A lone phenylalanine sits among the leucines and isoleucines of a largely helical binding site on MJ1205, a UPF0058 family protein from Methanococcales. That protein was the target for a 93-residue minibinder.

Target sequence: MHKDELIQLHQLLIYLRKYIEKKYNCDNNEFKEYDELNIYPHHIHRTKAEHIYTIFLLSSIIAKILSDNGKIPRSVSNLLRVSGEKIKKEIQRKRCKIKNTNT

Starting binder: NDFENLSEEEIKEMLKEAKKELKKAQKKLKKAAKSGKVSKEKARRIENQMTRVVNSLENQLKGAKDPDDRKLIAILIIAIIILFTALIQLLIS

Every structure and change in binding described here came from computer prediction, and none was measured at the bench. Each variant was built from, and compared with, the best design up to that point, called the parent.

At the start, the binder's third helix laid nonpolar side chains across the target's Leu9, Ile52, Ile55 and that phenylalanine, Phe56. Its second helix covered the target's Ile72, Val76 and Leu79, while the binder's Asp66 and Asp69 paired with lysines.

The first substitution, Q49G, removed a second-helix side chain that had rested on the target's Leu79. The variant ranked about level with the parent and was not kept. Glycine only grazed Leu79, and the binder's Gln60 lost touch with the target's Ile72, which suggests that neither contact contributed much in this design.

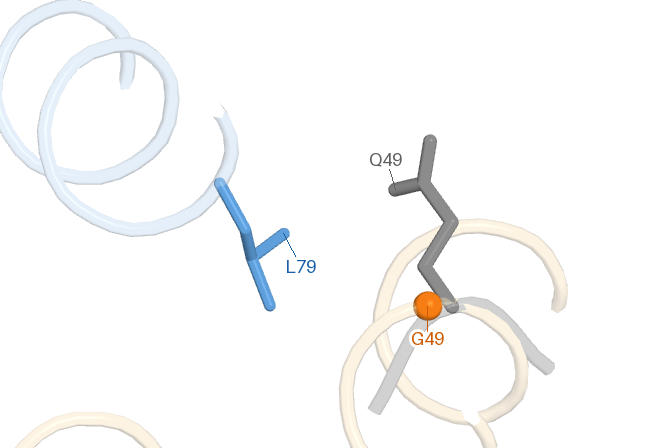
Q49G beside the target's Leu79, with the old side chain in gray, the new one in orange and target residues in blue. These views use one predicted model apiece and draw its polar contacts as dashes; only those that persist from model to model count as bonds in the text.

D69K, L72M and L83F came together in the third helix. Asp69 had formed salt bridges with the target's Lys23 and Lys71, Leu72 had lain against Leu16 and Tyr19, and Leu83 had met Leu9, Ile55 and Phe56. The combination was predicted to destabilize the complex, and the binder could not be placed reliably. A lysine facing two other lysines probably turned attraction into repulsion, although either nonpolar replacement could also have fitted poorly.

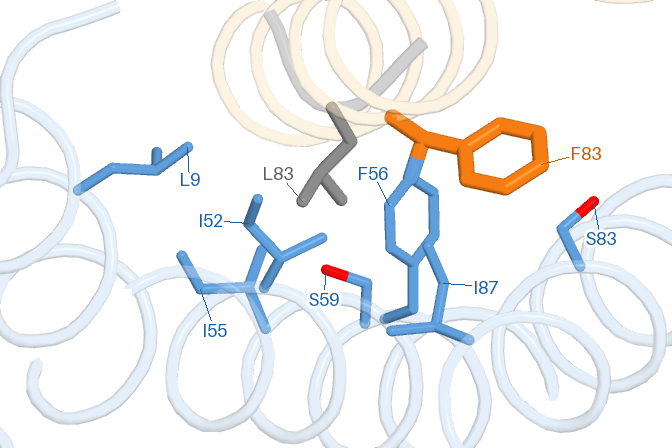
L83F among target residues including Leu9, Ile55 and Phe56.

A79V and A86L enlarged two alanines in the same helix. Ala79 had skimmed the target's Leu9 and Leu13, and Ala86 had sat against Met1 and Ile52. The pair was computed to be roughly neutral, so the parent stayed. Val79 now pressed on Leu13, and Leu86 kept Met1 while exchanging Ile52 for Leu6. Meanwhile the binder's Leu83 lost the target's Leu9, and its Leu90 lost Ala49. The added bulk seems to have redistributed the packing without improving it.

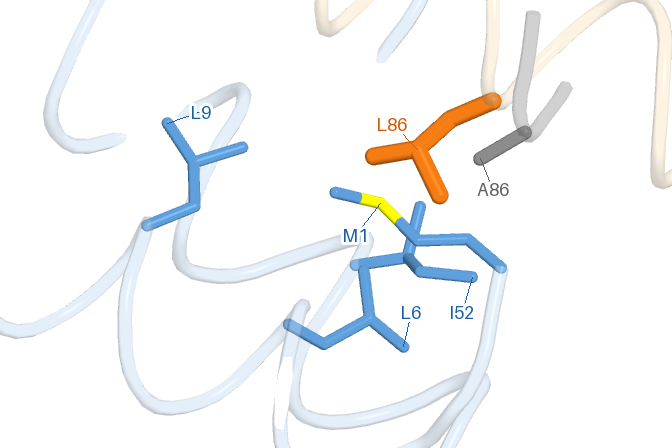
A86L with the target's Met1, Leu6, Leu9 and Ile52.

A86L appeared again with V53W and L57I. In the second helix, Val53 had touched the target's Leu79, and Leu57 had covered Ile72 and Val76. This variant ranked worse and gave no dependable arrangement of the two chains. Since Leu86 had been tolerated alongside Val79, suspicion fell on the other two substitutions. Tryptophan is far larger than valine, and isoleucine branches closer to the backbone than leucine, so either might have disturbed the fit.

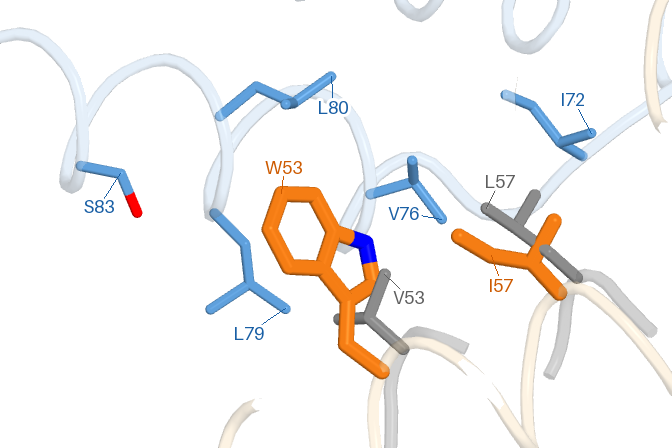
V53W and L57I near the target's Ile72, Val76 and Leu79.

N1S and L6V altered the binder's N-terminal loop, where Asn1 had brushed the target's Tyr15 and Leu6 had brushed Leu12. The result was computed to be unfavorable, and the binding position became uncertain. Such faint original contacts did not explain the loss.

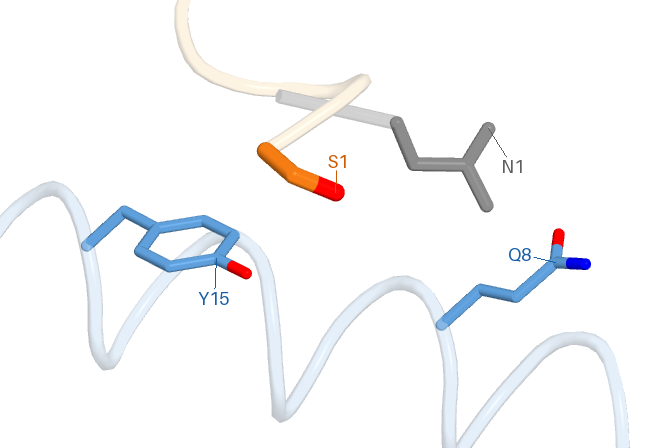
N1S, overlaid on the parent's pose, near the target's Gln8 and Tyr15.

Another variant combined L6A with D66E, shortening that same leucine and lengthening a loop aspartate that had formed a salt bridge with the target's Lys23. It ranked below the parent, with no trustworthy model of the interface. Glutamate preserves the negative charge, so charge alone could not account for this. Its longer reach may have suited the loop poorly, or the binder's Leu6 may have mattered in a way its light target contact did not reveal.

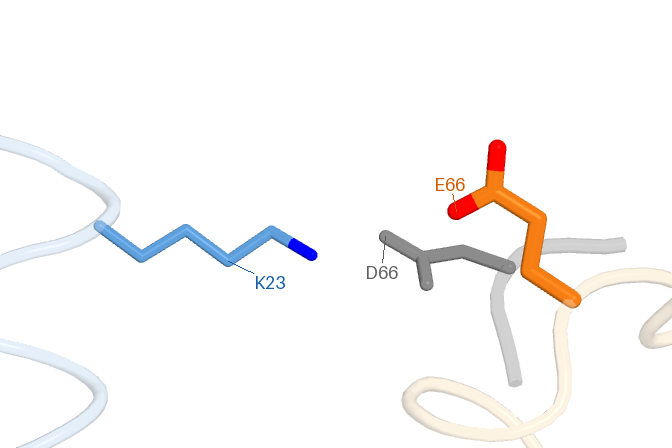
D66E, overlaid on the parent's pose, beside the target's Lys23.

I75E, L76K and A79V changed the middle of the third helix. Ile75 had leaned on the target's Leu12, Leu76 had lightly touched Leu66 and Ile72, and Ala79 had been just within reach of Leu9 and Leu13. Together they were predicted to destabilize the complex, and no convincing pose emerged. Val79 had been tolerated earlier, making the two new charges the likelier cause. Burying a charged group against leucines strips away its water and offers nothing in return.

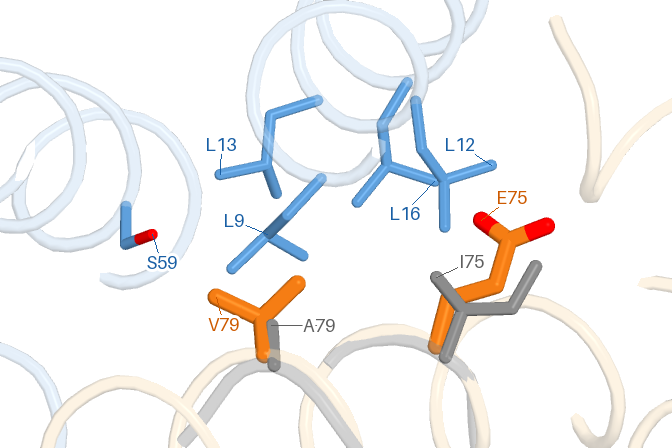
I75E and A79V, overlaid on the parent's pose, with target residues including Leu9, Leu12 and Leu13.

L6M and A86M put methionine in place of the loop leucine that grazed the target's Leu12 and the alanine that met Met1 and Ile52. The computed effect was unfavorable, and the binder's placement was left in doubt. Methionine may have crowded position 86, though leucine had once been accommodated there. All three variants that replaced the binder's Leu6 had ranked worse, hinting at a structural role, but none had changed it alone.

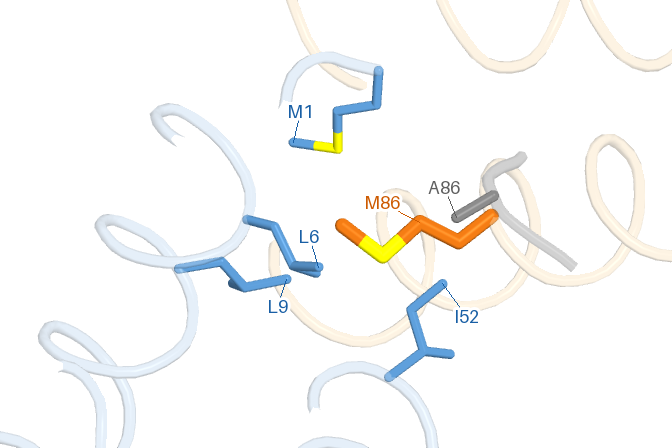
A86M with the target's Met1, Leu6, Leu9 and Ile52.

Next came Q49K, V53L and L76P. Gln49 and Val53 had both contacted the target's Leu79, while Leu76 had lain at the edge of Leu66 and Ile72. The variant ranked worse, and its interface could not be modelled with confidence. Proline was the most plausible culprit, because it lacks the backbone hydrogen needed for helical bonding and could have kinked the third helix. The other two substitutions could not be cleared.

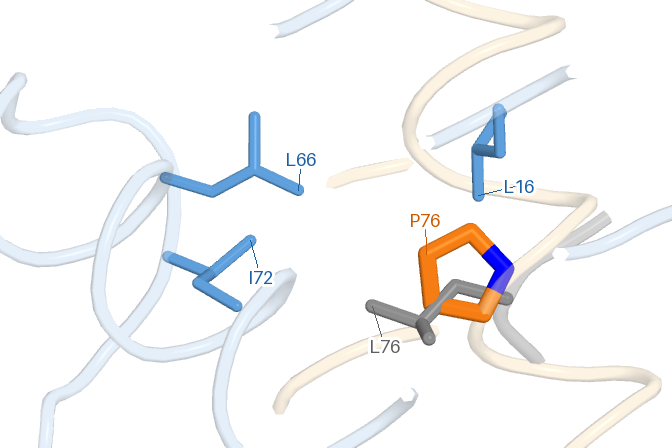
L76P, overlaid on the parent's pose, near the target's Leu16, Leu66 and Ile72.

L72Y, A86W and Q89W introduced three aromatic side chains. Leu72 had contacted the target's Leu16 and Tyr19, Ala86 had contacted Met1 and Ile52, and Gln89 had hydrogen-bonded to the backbone of Met1. The prediction was a less stable complex, without a well-defined pose. Two tryptophans a helical turn apart may have been too much for the space around Met1, and the glutamine that made the hydrogen bond was gone.

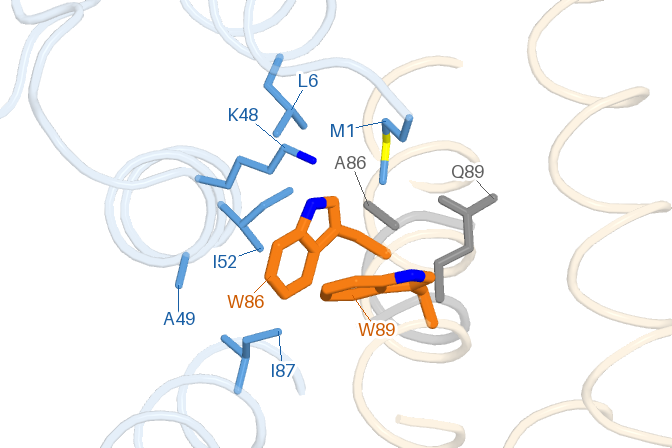
A86W and Q89W with target residues including Met1, Ala49 and Ile52.

L22F, L91M and S93N changed a residue in the first helix and two at the binder's C-terminal end, none of which had made lasting contact with the target. This variant ranked far better and became the parent. The new side chains made no lasting contact either, but the binder's unchanged Phe84 now packed against the target's Phe56. A shift in the binder's internal packing may have brought those rings together. That explanation remained an inference, and no single substitution could be given the credit.

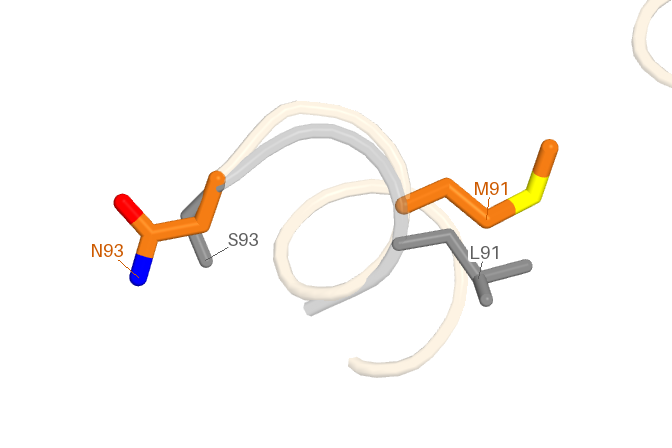
L91M and S93N, with no target residue close enough to be drawn.

On this new parent, M14E, F84I and L90K were made together. Met14 had only glanced the target's Leu12, Phe84 had lain on Phe56 and Leu79, and Leu90 now scarcely reached Ile52. The set was computed to be strongly unfavorable and was dropped. Neither Glu14 nor Ile84 held a steady contact with the target. The binder's Lys90 formed a salt bridge with the target's Glu90 but also came near the like-charged Lys94. Losing the aromatic packing at position 84 was a plausible cause, and the new salt bridge evidently did not offset the combined losses.

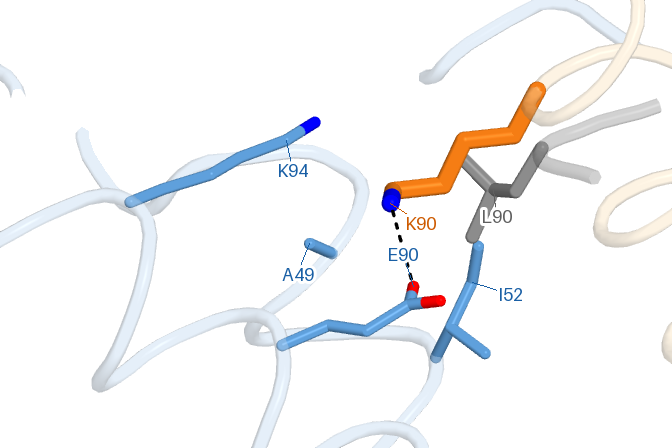
L90K with the target's Ala49, Ile52, Glu90 and Lys94.

L76F was a single substitution, at a leucine that in this parent rested on the target's Ala63. It was predicted to stabilize the complex and was carried forward. The ring kept Ala63 and also reached Ile62, Leu66 and Ile72, while the binder's Leu72 gained contact with Leu66. The improvement came even though the binder's Asp66 lost its salt bridge to Lys23, and its Asp68 lost both packing and a hydrogen bond with Tyr19. Phenylalanine probably filled a nonpolar hollow that leucine had left partly empty, consistent with the poorer ranking of the variants carrying lysine or proline here.

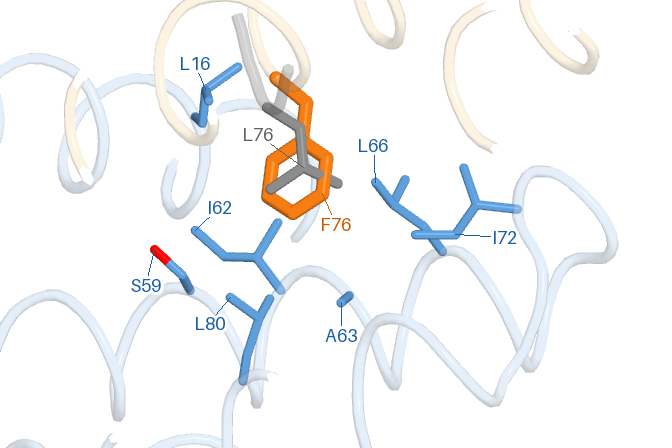
L76F among target residues including Ile62, Ala63, Leu66 and Ile72.

M50F and Q60S followed in the second helix. Met50 had had no persistent target contact, and Gln60 had lain across the target's Ile72 and Pro73. The pair ranked better, and both joined the parent. Phe50 stayed clear of the target, and Ser60 retained only Ile72. Elsewhere the binder's Arg45 packed against Lys86, its Arg52 settled on Leu79, and its Gln49 left Leu79 to hydrogen-bond with Ser83. Contacts from the binder's Val53 to Val76 and from its Phe3 to Tyr15 disappeared. The helix seems to have reseated itself, though which substitution prompted this was unresolved.

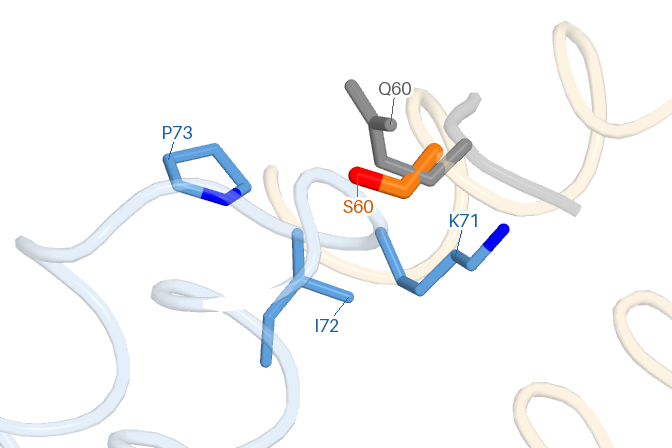
Q60S beside the target's Lys71, Ile72 and Pro73.

F3Y added a hydroxyl to a ring in the N-terminal loop that had sat against the target's Leu16 and Tyr19. Predicted stability was essentially unchanged, and the parent was retained. Tyr3 lay on Leu12 and Tyr15 instead, and the binder's Glu4 lost contact with Tyr19. The loop apparently traded one patch for a comparable one.

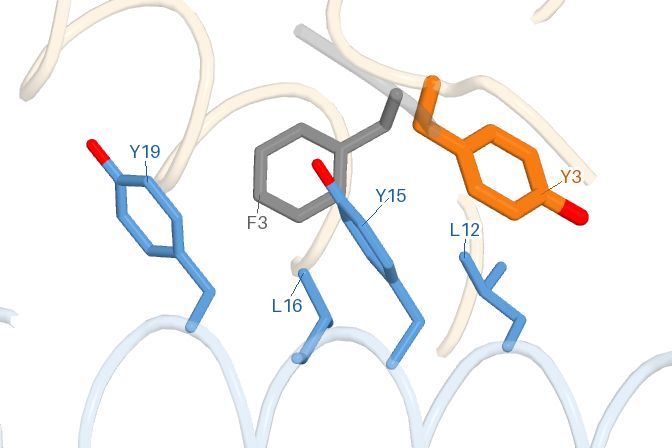
F3Y with the target's Leu12, Tyr15, Leu16 and Tyr19.

I73F, F76S and L87F rearranged the bulk along the third helix. Ile73 had touched the target's Ile72, Phe76 was by now nestled among Leu13, Ser59, Ile62 and Ala63, and Leu87 had met Phe56 and Ile87. The variant was predicted to destabilize the complex severely, and no reliable pose remained. A small, polar serine would have vacated the hollow that phenylalanine filled, although the two added rings may also have clashed.

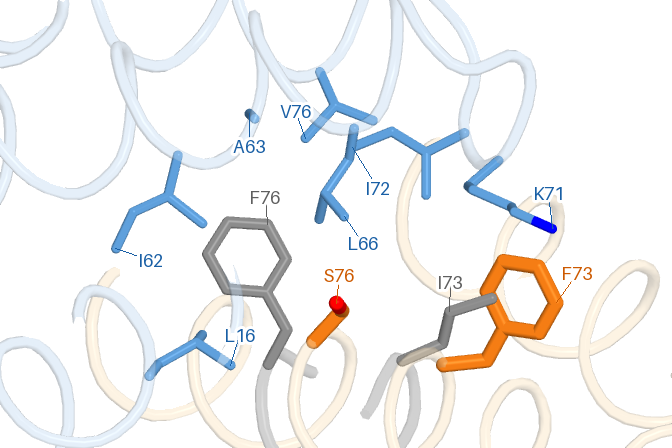
F76S and I73F with target residues including Ile62, Ala63, Leu66 and Ile72.

The best design overall carried L22F, M50F, Q60S, L76F, L91M and S93N. It ranked far better than the starting binder, and its interface was predicted with confidence.

Final binder: NDFENLSEEEIKEMLKEAKKEFKKAQKKLKKAAKSGKVSKEKARRIENQFTRVVNSLENSLKGAKDPDDRKLIAIFIIAIIILFTALIQLMIN

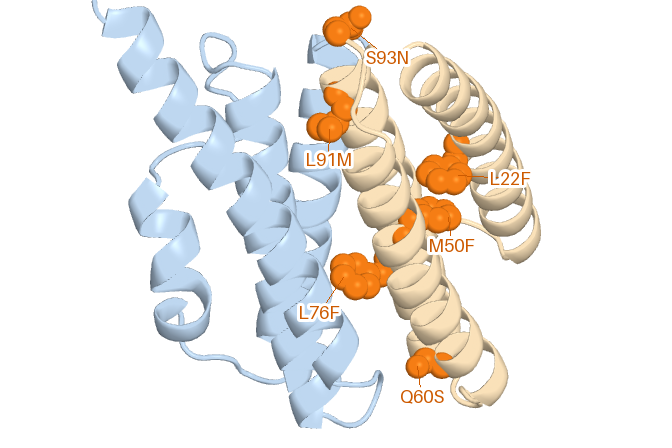
The final complex, with the target in pale blue, the binder in pale orange and the side chains that differ from the start as orange spheres.

For this target, the predictions favored a continuous nonpolar face on the binder's third helix. The clearest preference was for phenylalanine at position 76, near the target's Ile62 and Ala63. Less direct evidence supported an aromatic ring at 84 against Phe56. Around these, the best design kept aliphatic side chains at 72, 75, 80, 83, 87 and 90, and alanines at 79 and 86, where modest enlargement brought no predicted gain. Val53 and Leu57 extended the packing along the second helix. At the edges, the binder's Asp69 paired with the target's Lys23 and Lys71, while its Gln49 and Gln89 supplied hydrogen bonds.

The predictions disfavored variants with charge or proline in the nonpolar face, serine at 76, lysine at 69, tryptophan at 53, 86 or 89, or a replacement for the binder's Leu6. All of those warnings came from combined substitutions, so each is tentative. The largest predicted gain came from residues with no steady target contact, suggesting that the packing behind the binding face deserves attention too.